# Mutating an antibody Fv against Saliphagus cytidine deaminase

The target is cytidine deaminase from Saliphagus.

Target sequence: MTDRQDLIEAAREIQTEAHVPYSEYRVGAAIETTDGEVYTGCNIENANYSNSLHAEEVAVGKAIADGNRDFSRIAVSSSRRDGVTPCGMCRQTLAEFCGEEFPVFCDADGEVEAYTLGELLPAAISEETLE

Starting Fv, with VH and VL each numbered sequentially: VH: QVQLQQSGAELVKPGASVKLSCKASGYTFIRAFMYWVKQRPGQGLEWIGEIEILFIATNFNEKFKSKATLTVDKSSSTAYMQLSSLTSEDSAVYYCTRGGSNGYWGQGTLVTVSA VL: DIQMTQSPASLSVSVGETVTITCRASENIKKELAWYQQKQGKSPQLLVYAASNLKDGVPSRFSGSGSGTQYSLKINSLQSEDFGSYYCQHSRSTPWTFGGGTKLEIK

A model of the two together, with the target as the first chain:
């Protein structure tokens, strides 16, 4: 089992690889599988800001591409250490694989804030509403 | 404003247990961690451990793992630390702290272990 | 565990002087370091977080610097209210550890 601090540090470290020429706001994410594997991702900006890739989606995407479907928790950190939470699209992506009680840890400079995915996305679009 | 109000001083005998409290106000209690720190005169500060309040997950300095137990009461926004099998080495001031860039500490609770 | 070595252990100085307190970590802590001030009989008070960020309300005569394993707190033009004890603390990994402290006394 990965120490919670190690997961947060993985999110902090990967943000240095972020491609953020427009905002210079780096975000890193680290998601842990139930087997204890950690996948990291960082944001990738482009000139059309609405199409930028988010750190959480990169992390999940790498894990999925490597055959993983079951996750235990995610950590998110920004270069400002401001307690950034996953954006609405990232919350929906996580909801495809993770339940309402899924732990989300958000980094705020020597302080970590804990959320459930359900409280971040209480009106999530579900398979039932789409059907 | 953020406040951490700790319980009053304790005078206890060796071998006993004591339960210290830390009542939080001015922020959303379950959002943050609570940390505990020991300070003996002339010995500096020692991190005891932490409790993540939302999921009730604890992590301890190995030195204190068999000494301290951390719990919370979410409905009263109160964190607790129980110290067991007290010895003179446990005589200290104990702080709760939110930590990080907020930097808020309780006022400390003096525990004196005396025969 | 990461050990923090703080120096000096004590320092006797006059109002108006400039002092530097140092902390060395046993391994790279990537600026995950805080500085605290503690007055006698009081709880620690945060001065600097993330190695160099001054907490709101702390006088600008305080500054933190450093990276890797070497960190410093500098106090310019000491005031009478600056006397007390100072501690560094890393938050890189658990357990968090403190430096041994520096007692800053009036000469």
């Amino acid at each position: 089992m990965t120490d919670r601090q190690d997961l947060i540090e993985a999110a902090r470290e990967i943000q240095t690889e972020a491609h953020v020429p427009y905002s210079e706001y780096r975000v890193g994410a680290a998601i842990e599988t139930t087997d204890g594997e950690v996948y990291t991702g960082c944001n990738i900006e482009n000139a059309n800001y609405s199409n930028s890739l988010h750190a959480e989606e990169v992390a999940v995407g790498k894990a999925i591409a490597d055959g993983n479907r079951d996750f235990s928790r995610i950590a998110v950190s920004s270069s400002r250490r401001d307690g950034v939470t996953p954006c609405g699209m990232c919350r929906q992506t996580l909801a495809e694989f993770c339940g309402e009680e899924f732990p989300v840890f958000c980094d705020a400079d020597g302080e970590v804030e804990a959320y459930t995915l359900g409280e971040l996305l209480p009106a999530a679009i579900s398979e039932e509403t789409l059907e | 404003q953020v406040q951490l109000q700790q319980s009053g001083a304790e005078l206890v005998k060796p071998g006993a247990s004591v339960k210290l409290s830390c009542k939080a106000s001015g922020y959303t209690f379950i959002r943050a961690f609570m940390y505990w720190v020991k300070q003996r005169p002339g010995q500096g500060l020692e991190w005891i451990g932490e409790i993540e309040i939302l999921f009730i997950a604890t992590n301890f300095n190995e030195k204190f793992k068999s000494k301290a137990t951390l719990t919370v009461d979410k409905s009263s926004s109160t964190a607790y630390m129980q110290l067991s099998s007290l010895t003179s080495e446990d005589s200290a001031v104990y702080y709760c702290t939110r930590g990080g860039s907020n930097g808020y500490w309780g006022q400390g609770t003096l525990v004196t272990v005396s025969a | 565990d990461i050990q923090m070595t703080q120096s000096p252990a004590s320092l006797s100085v006059s109002v108006g002087e400039t002092v530097t307190i140092t902390c060395r970590a046993s391994e790279n802590i990537k600026k995950e370091l805080a500085w605290y001030q503690q007055k006698q009989g009081k709880s620690p008070q945060l001065l600097v977080y993330a190695a160099s960020n001054l907490k709101d309300g702390v006088p600008s005569r305080f500054s933190g610097s450093g990276s890797g394993t070497q960190y410093s707190l500098k106090i310019n033009s000491l005031q009478s209210e600056d006397f007390g004890s100072y501690y560094c603390q890393h938050s890189r990994s658990t357990p968090w550890t403190f430096g041994g402290g520096t007692k800053l006394e009036i000469k």

The structures and binding effects here all come from computational prediction, so they are plausible estimates and not measurements.

## CDR-H1 and CDR-H2 against the target's strands

The first mutant changes A to W at VH position 32, and it is predicted to impair binding severely. The alanine only grazes the target's V112, and with tryptophan the model cannot place the antibody reliably. The indole may be too bulky for this spot, though there are no dependable contacts to confirm that.

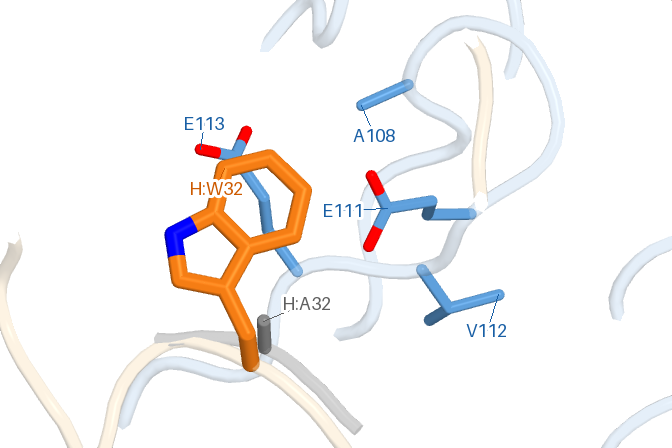
A to W at VH position 32 near target E111, V112 and E113, with the old side chain in gray, the new one in orange and target residues in blue. Only one of the repeated predictions is pictured each time, with dashes for its possible hydrogen bonds; the discussion ignores those that don't recur across predictions.

Changing L to F at VH position 54 together with F to Y at VH position 55 is strongly disfavored by the calculation. Both original residues rest against target A114 and Y115, and the phenylalanine also covers P103, F105 and T116. The mutant has no trustworthy binding mode. This largely hydrophobic patch may dislike extra bulk or a hydroxyl, but the pair does not tell us which.

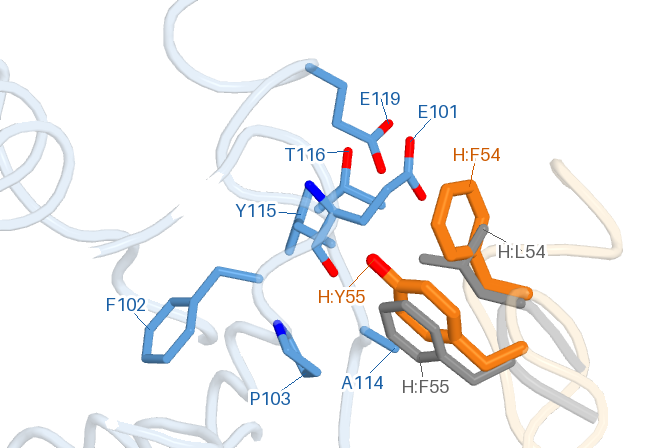
L to F at VH position 54 and F to Y at VH position 55, overlaid on the earlier pose near target P103, A114, Y115 and T116.

## CDR-H3 and the loop around D109

With S to R at VH position 101, predicted binding is improved, and this becomes the best design so far. Serine offers only a main-chain hydrogen bond to target D109. Arginine lies against target R81 and E111 and hydrogen bonds to the R81 backbone. Its reach apparently outweighs both the proximity of two positive charges and the loss of the salt bridge from VL E32 to target R81.

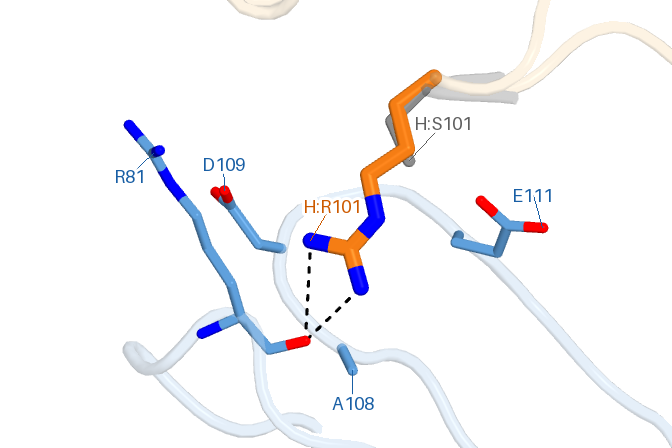
S to R at VH position 101, with target R81, D109 and E111.

The next mutant combines A to L at VH position 32 with N to L at VH position 102. It outperforms the best design so far in silico, and both mutations are kept. VH L32 now sits against target E111 and E113, where alanine had no consistent contact, while position 102 gives up its hydrogen bond to E111.

The neighbors adjust too: VH F33 reaches target F105, VH G100 makes a backbone hydrogen bond to E111, and VH R101 trades the backbone of R81 for that of D109. The loops may simply seat better, and neither mutation can be credited alone.

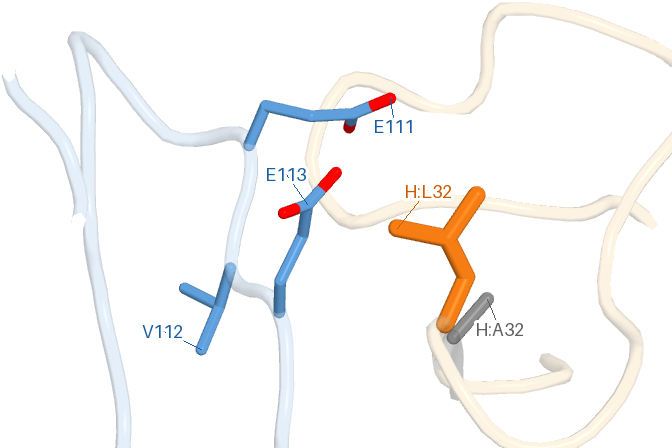
A to L at VH position 32, with target E111, V112 and E113.

Swapping R to K at VH position 101 is predicted to diminish binding sharply. Arginine hydrogen bonds to the backbone of target A108 and D109 and lies along G110 and E111. Lysine gains a salt bridge to E111 but loses those bonds and sits near the positive R81, and the backbone bonds from VH G100 and VL S91 also go. Charge alone seems insufficient here: the branched guanidinium can probably engage backbone carbonyls in a way that a single amine cannot.

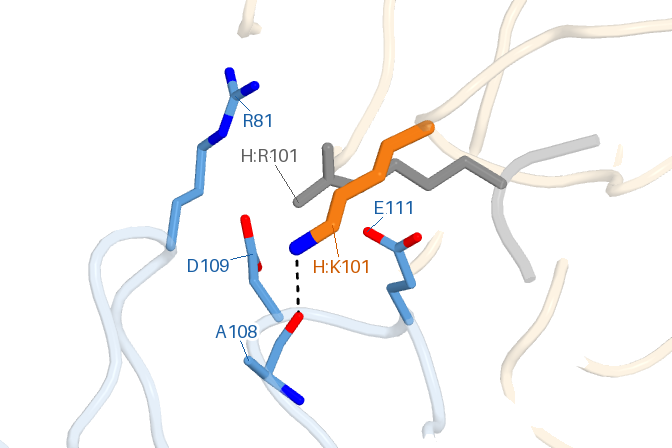
R to K at VH position 101, with the old binder overlaid on the new pose beside target R81, A108, D109 and E111.

## CDR-L3, the VH loops and the acidic surface

R to P at VL position 92 underperforms badly in silico. Arginine forms salt bridges with E9 and E13 on a target helix, whereas proline contacts G110 instead. Several VH contacts vanish as well, suggesting that the whole Fv shifts. Lost charge pairing and a constrained backbone could both contribute.

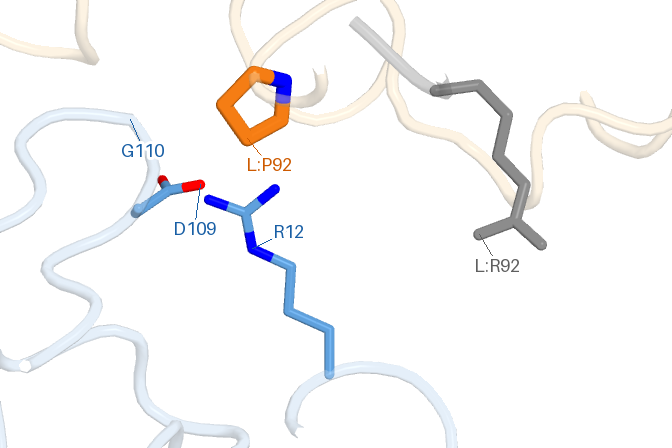
R to P at VL position 92, with the old binder overlaid on the new pose near target R12, D109 and G110.

The calculation also heavily disfavors R to P at VH position 31. This arginine rests on target E113 and Y115, pairs with E119, and hydrogen bonds to the A114 backbone, in part through its own main chain. The proline mutant yields no reliable complex. With no charge, no backbone NH and little flexibility, proline probably cannot support that arrangement.

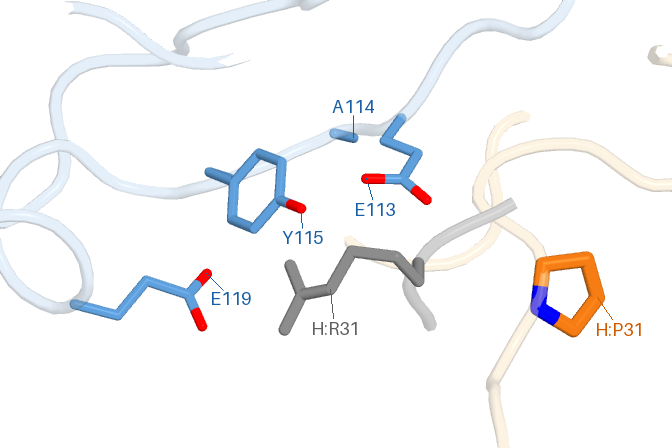
R to P at VH position 31, overlaid on the earlier pose with target E113, A114, Y115 and E119.

Pairing L to N at VH position 54 with G to I at VH position 100 is predicted to impair binding. Asparagine only skims the A114 and Y115 surface that leucine covered. Isoleucine keeps the backbone bond to target E111 and adds contact with E111 and V112, but VH R98 loses its salt bridge to E111. New polar contacts with target D109 and D3 apparently do not compensate, and either mutation could be responsible.

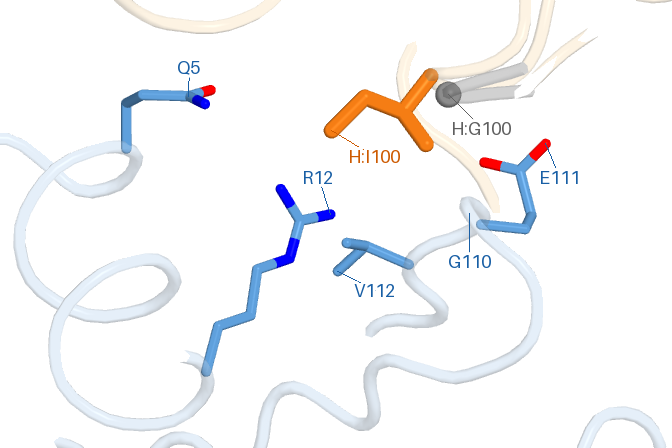
G to I at VH position 100, with target G110, E111 and V112.

## CDR-H1, CDR-H2 and their neighbors around V112

On its own, F to Y at VH position 55 greatly reduces predicted binding. Phenylalanine nestles among target P103, F105, Y115 and T116. Tyrosine hydrogen bonds to the E101 backbone and keeps only P103 from that group, so satisfying the hydroxyl seems to draw the ring off its patch. This mutation could also account for the earlier double mutant's result.

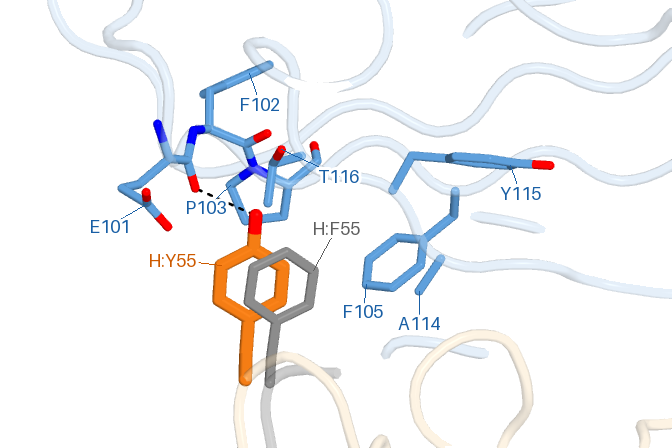
F to Y at VH position 55, with target E101, P103, F105, Y115 and T116.

F to A at VH position 33 is predicted to boost binding and gives a new best design so far. The ring contacts target R4, F105 and V112, while alanine just brushes R4, so the local contacts do not explain the gain. Elsewhere, VH N59 gains a hydrogen bond to target D3 and VL W96 gains one to Q5. Removing the ring may let the start of the target's chain settle closer.

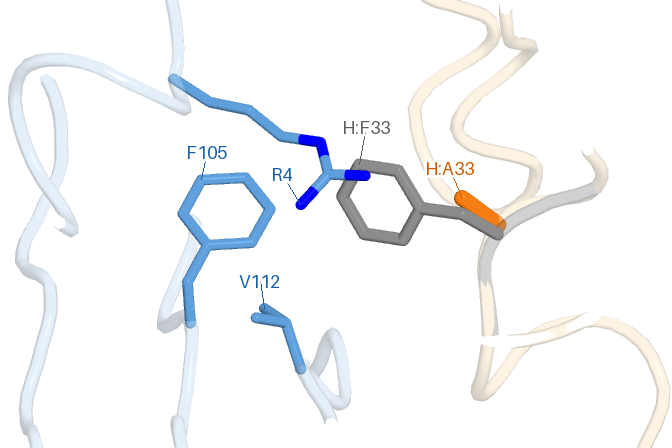
F to A at VH position 33, with target R4, F105 and V112.

With L to V at VH position 32, predicted binding is essentially unchanged, and leucine stays. Valine makes only light contact with target E111, V112 and E113, so leucine's fuller contact with the two glutamates appears dispensable.

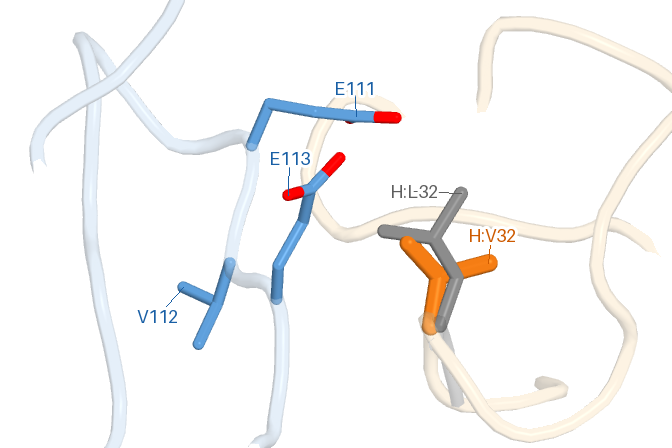
L to V at VH position 32, with target E111, V112 and E113.

Changing R to N at VH position 31 underperforms in silico. Asparagine preserves the hydrogen bonds to target A114 and the contact with Y115, but loses the E119 salt bridge and the E113 contact. A few other contacts loosen too. Along with the proline result, this suggests that both the backbone bonding and the long, positive side chain matter.

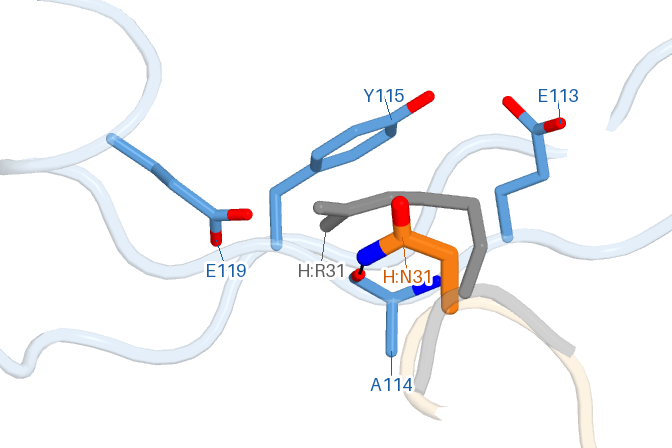
R to N at VH position 31, with target E113, A114, Y115 and E119.

The calculation is indifferent to G to S at VH position 100, so glycine is retained. Serine keeps the backbone bond to target E111 and adds hydrogen bonds to the backbone of G110 and V112, while VL Y49 loses touch with D109. The new bonds may do little more than replace bonds to water.

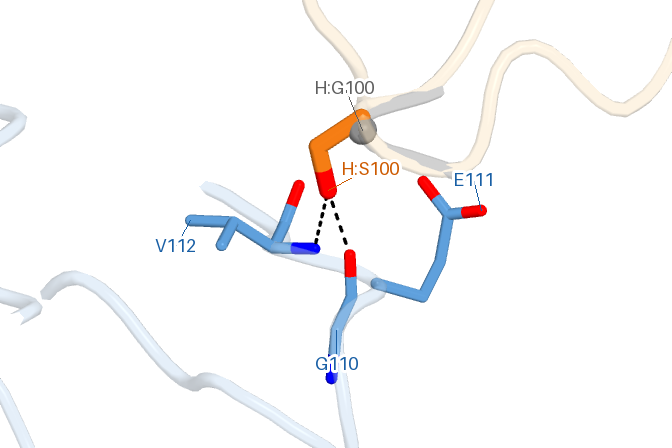
G to S at VH position 100, with target G110, E111 and V112.

## The N-terminal helix and the strand face

N to H at VH position 59 leaves predicted binding about level and is not adopted. A hydrogen bond to target D3 becomes a simple side-chain contact, which suggests that this particular bond is not critical.

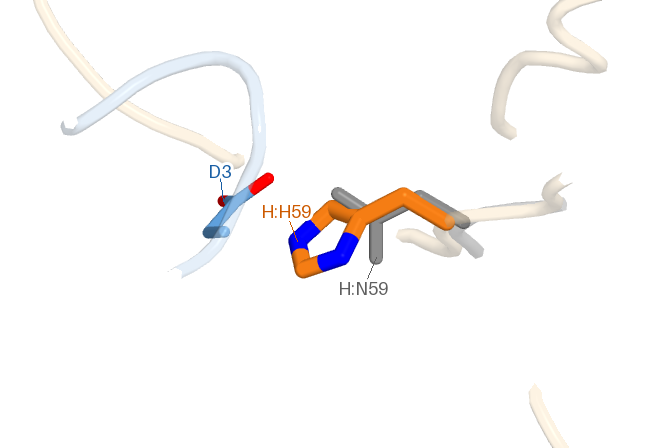
N to H at VH position 59, with target D3.

A mutant with L to D at VH position 32 and S to T at VL position 91 is predicted to diminish binding drastically. Aspartate pairs with target R4, but replaces leucine's contacts with a negative charge beside E111, and VH E50 loses its own bridge to R4. Threonine drops the backbone hydrogen bond that serine made to target Q5. Repulsion and competition for R4 are plausible causes, although the two mutations cannot be separated.

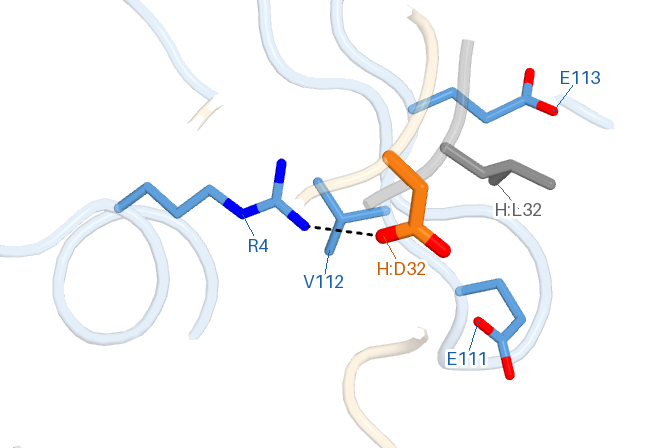
L to D at VH position 32, with target R4, E111, V112 and E113.

F to T at VH position 55 is disfavored by the calculation. Of the phenylalanine's partners, threonine reaches only target P103. VH E52 gains a salt bridge to target R4, while VL W96 loses its bond to Q5. As with tyrosine, leaving F105 and Y115 appears costly.

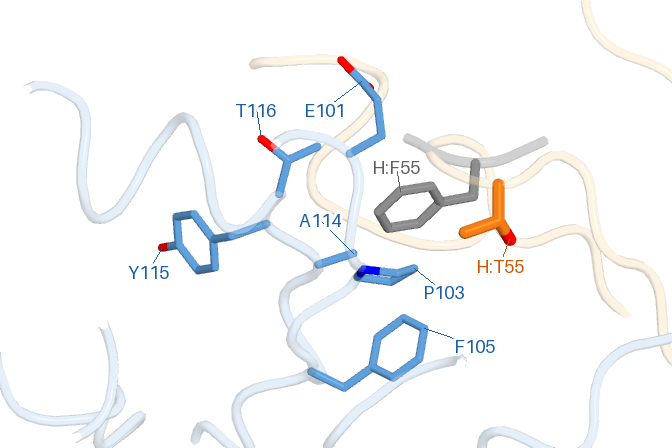
F to T at VH position 55, with target P103, F105, Y115 and T116.

For S to A at VL position 93, predicted binding is about the same, and serine stays. Both residues only graze target Q5, so the hydroxyl seems to contribute little.

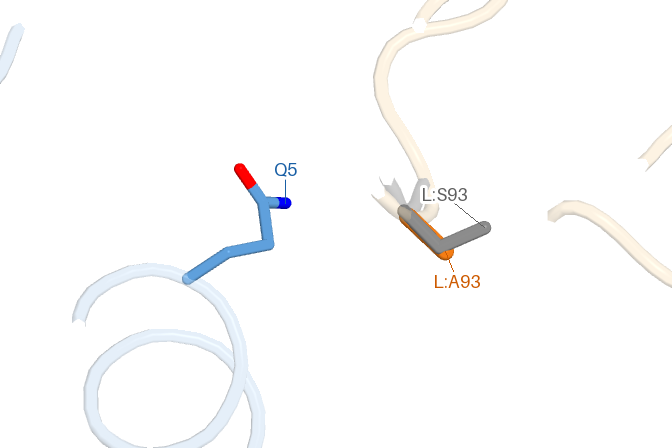
S to A at VL position 93, with target Q5.

## The whole interface

The best design overall carries four VH mutations: A to L at position 32, F to A at position 33, S to R at position 101 and N to L at position 102. It far outperforms the starting Fv in silico, and its interface is modelled with confidence.

Final sequence: VH: QVQLQQSGAELVKPGASVKLSCKASGYTFIRLAMYWVKQRPGQGLEWIGEIEILFIATNFNEKFKSKATLTVDKSSSTAYMQLSSLTSEDSAVYYCTRGGRLGYWGQGTLVTVSA VL: DIQMTQSPASLSVSVGETVTITCRASENIKKELAWYQQKQGKSPQLLVYAASNLKDGVPSRFSGSGSGTQYSLKINSLQSEDFGSYYCQHSRSTPWTFGGGTKLEIK

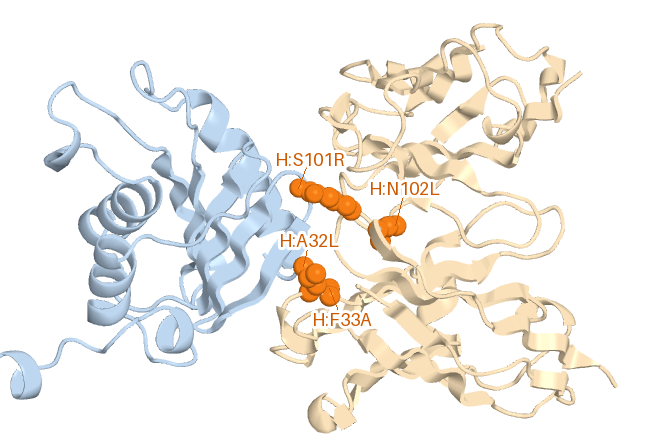
The final complex, with the target in pale blue, the binder in pale orange and the mutated side chains as orange spheres.

The predictions favor arginines facing this largely acidic target: VH R31 at A114 and E119, VH R101 along A108 to E111, and VL R92 at E9 and E13. Salt bridges from VH R98 to target E111, VH E50 to R4, VL K30 to E13 and VL E32 to R12 complete the pattern, though none is mutated directly.

The target's P103, F105 and Y115 patch favors phenylalanine at VH position 55, with leucine beside it at 54. The calculation also prefers alanine to phenylalanine at VH position 33, and accepts leucine or valine at 32. Modest substitutions are tolerated at VH positions 59 and 100 and VL position 93.

On these predictions, avoid proline at VH 31 or VL 92, asparagine at VH 31, lysine at VH 101, tyrosine or threonine at VH 55, and tryptophan and probably aspartate at VH 32.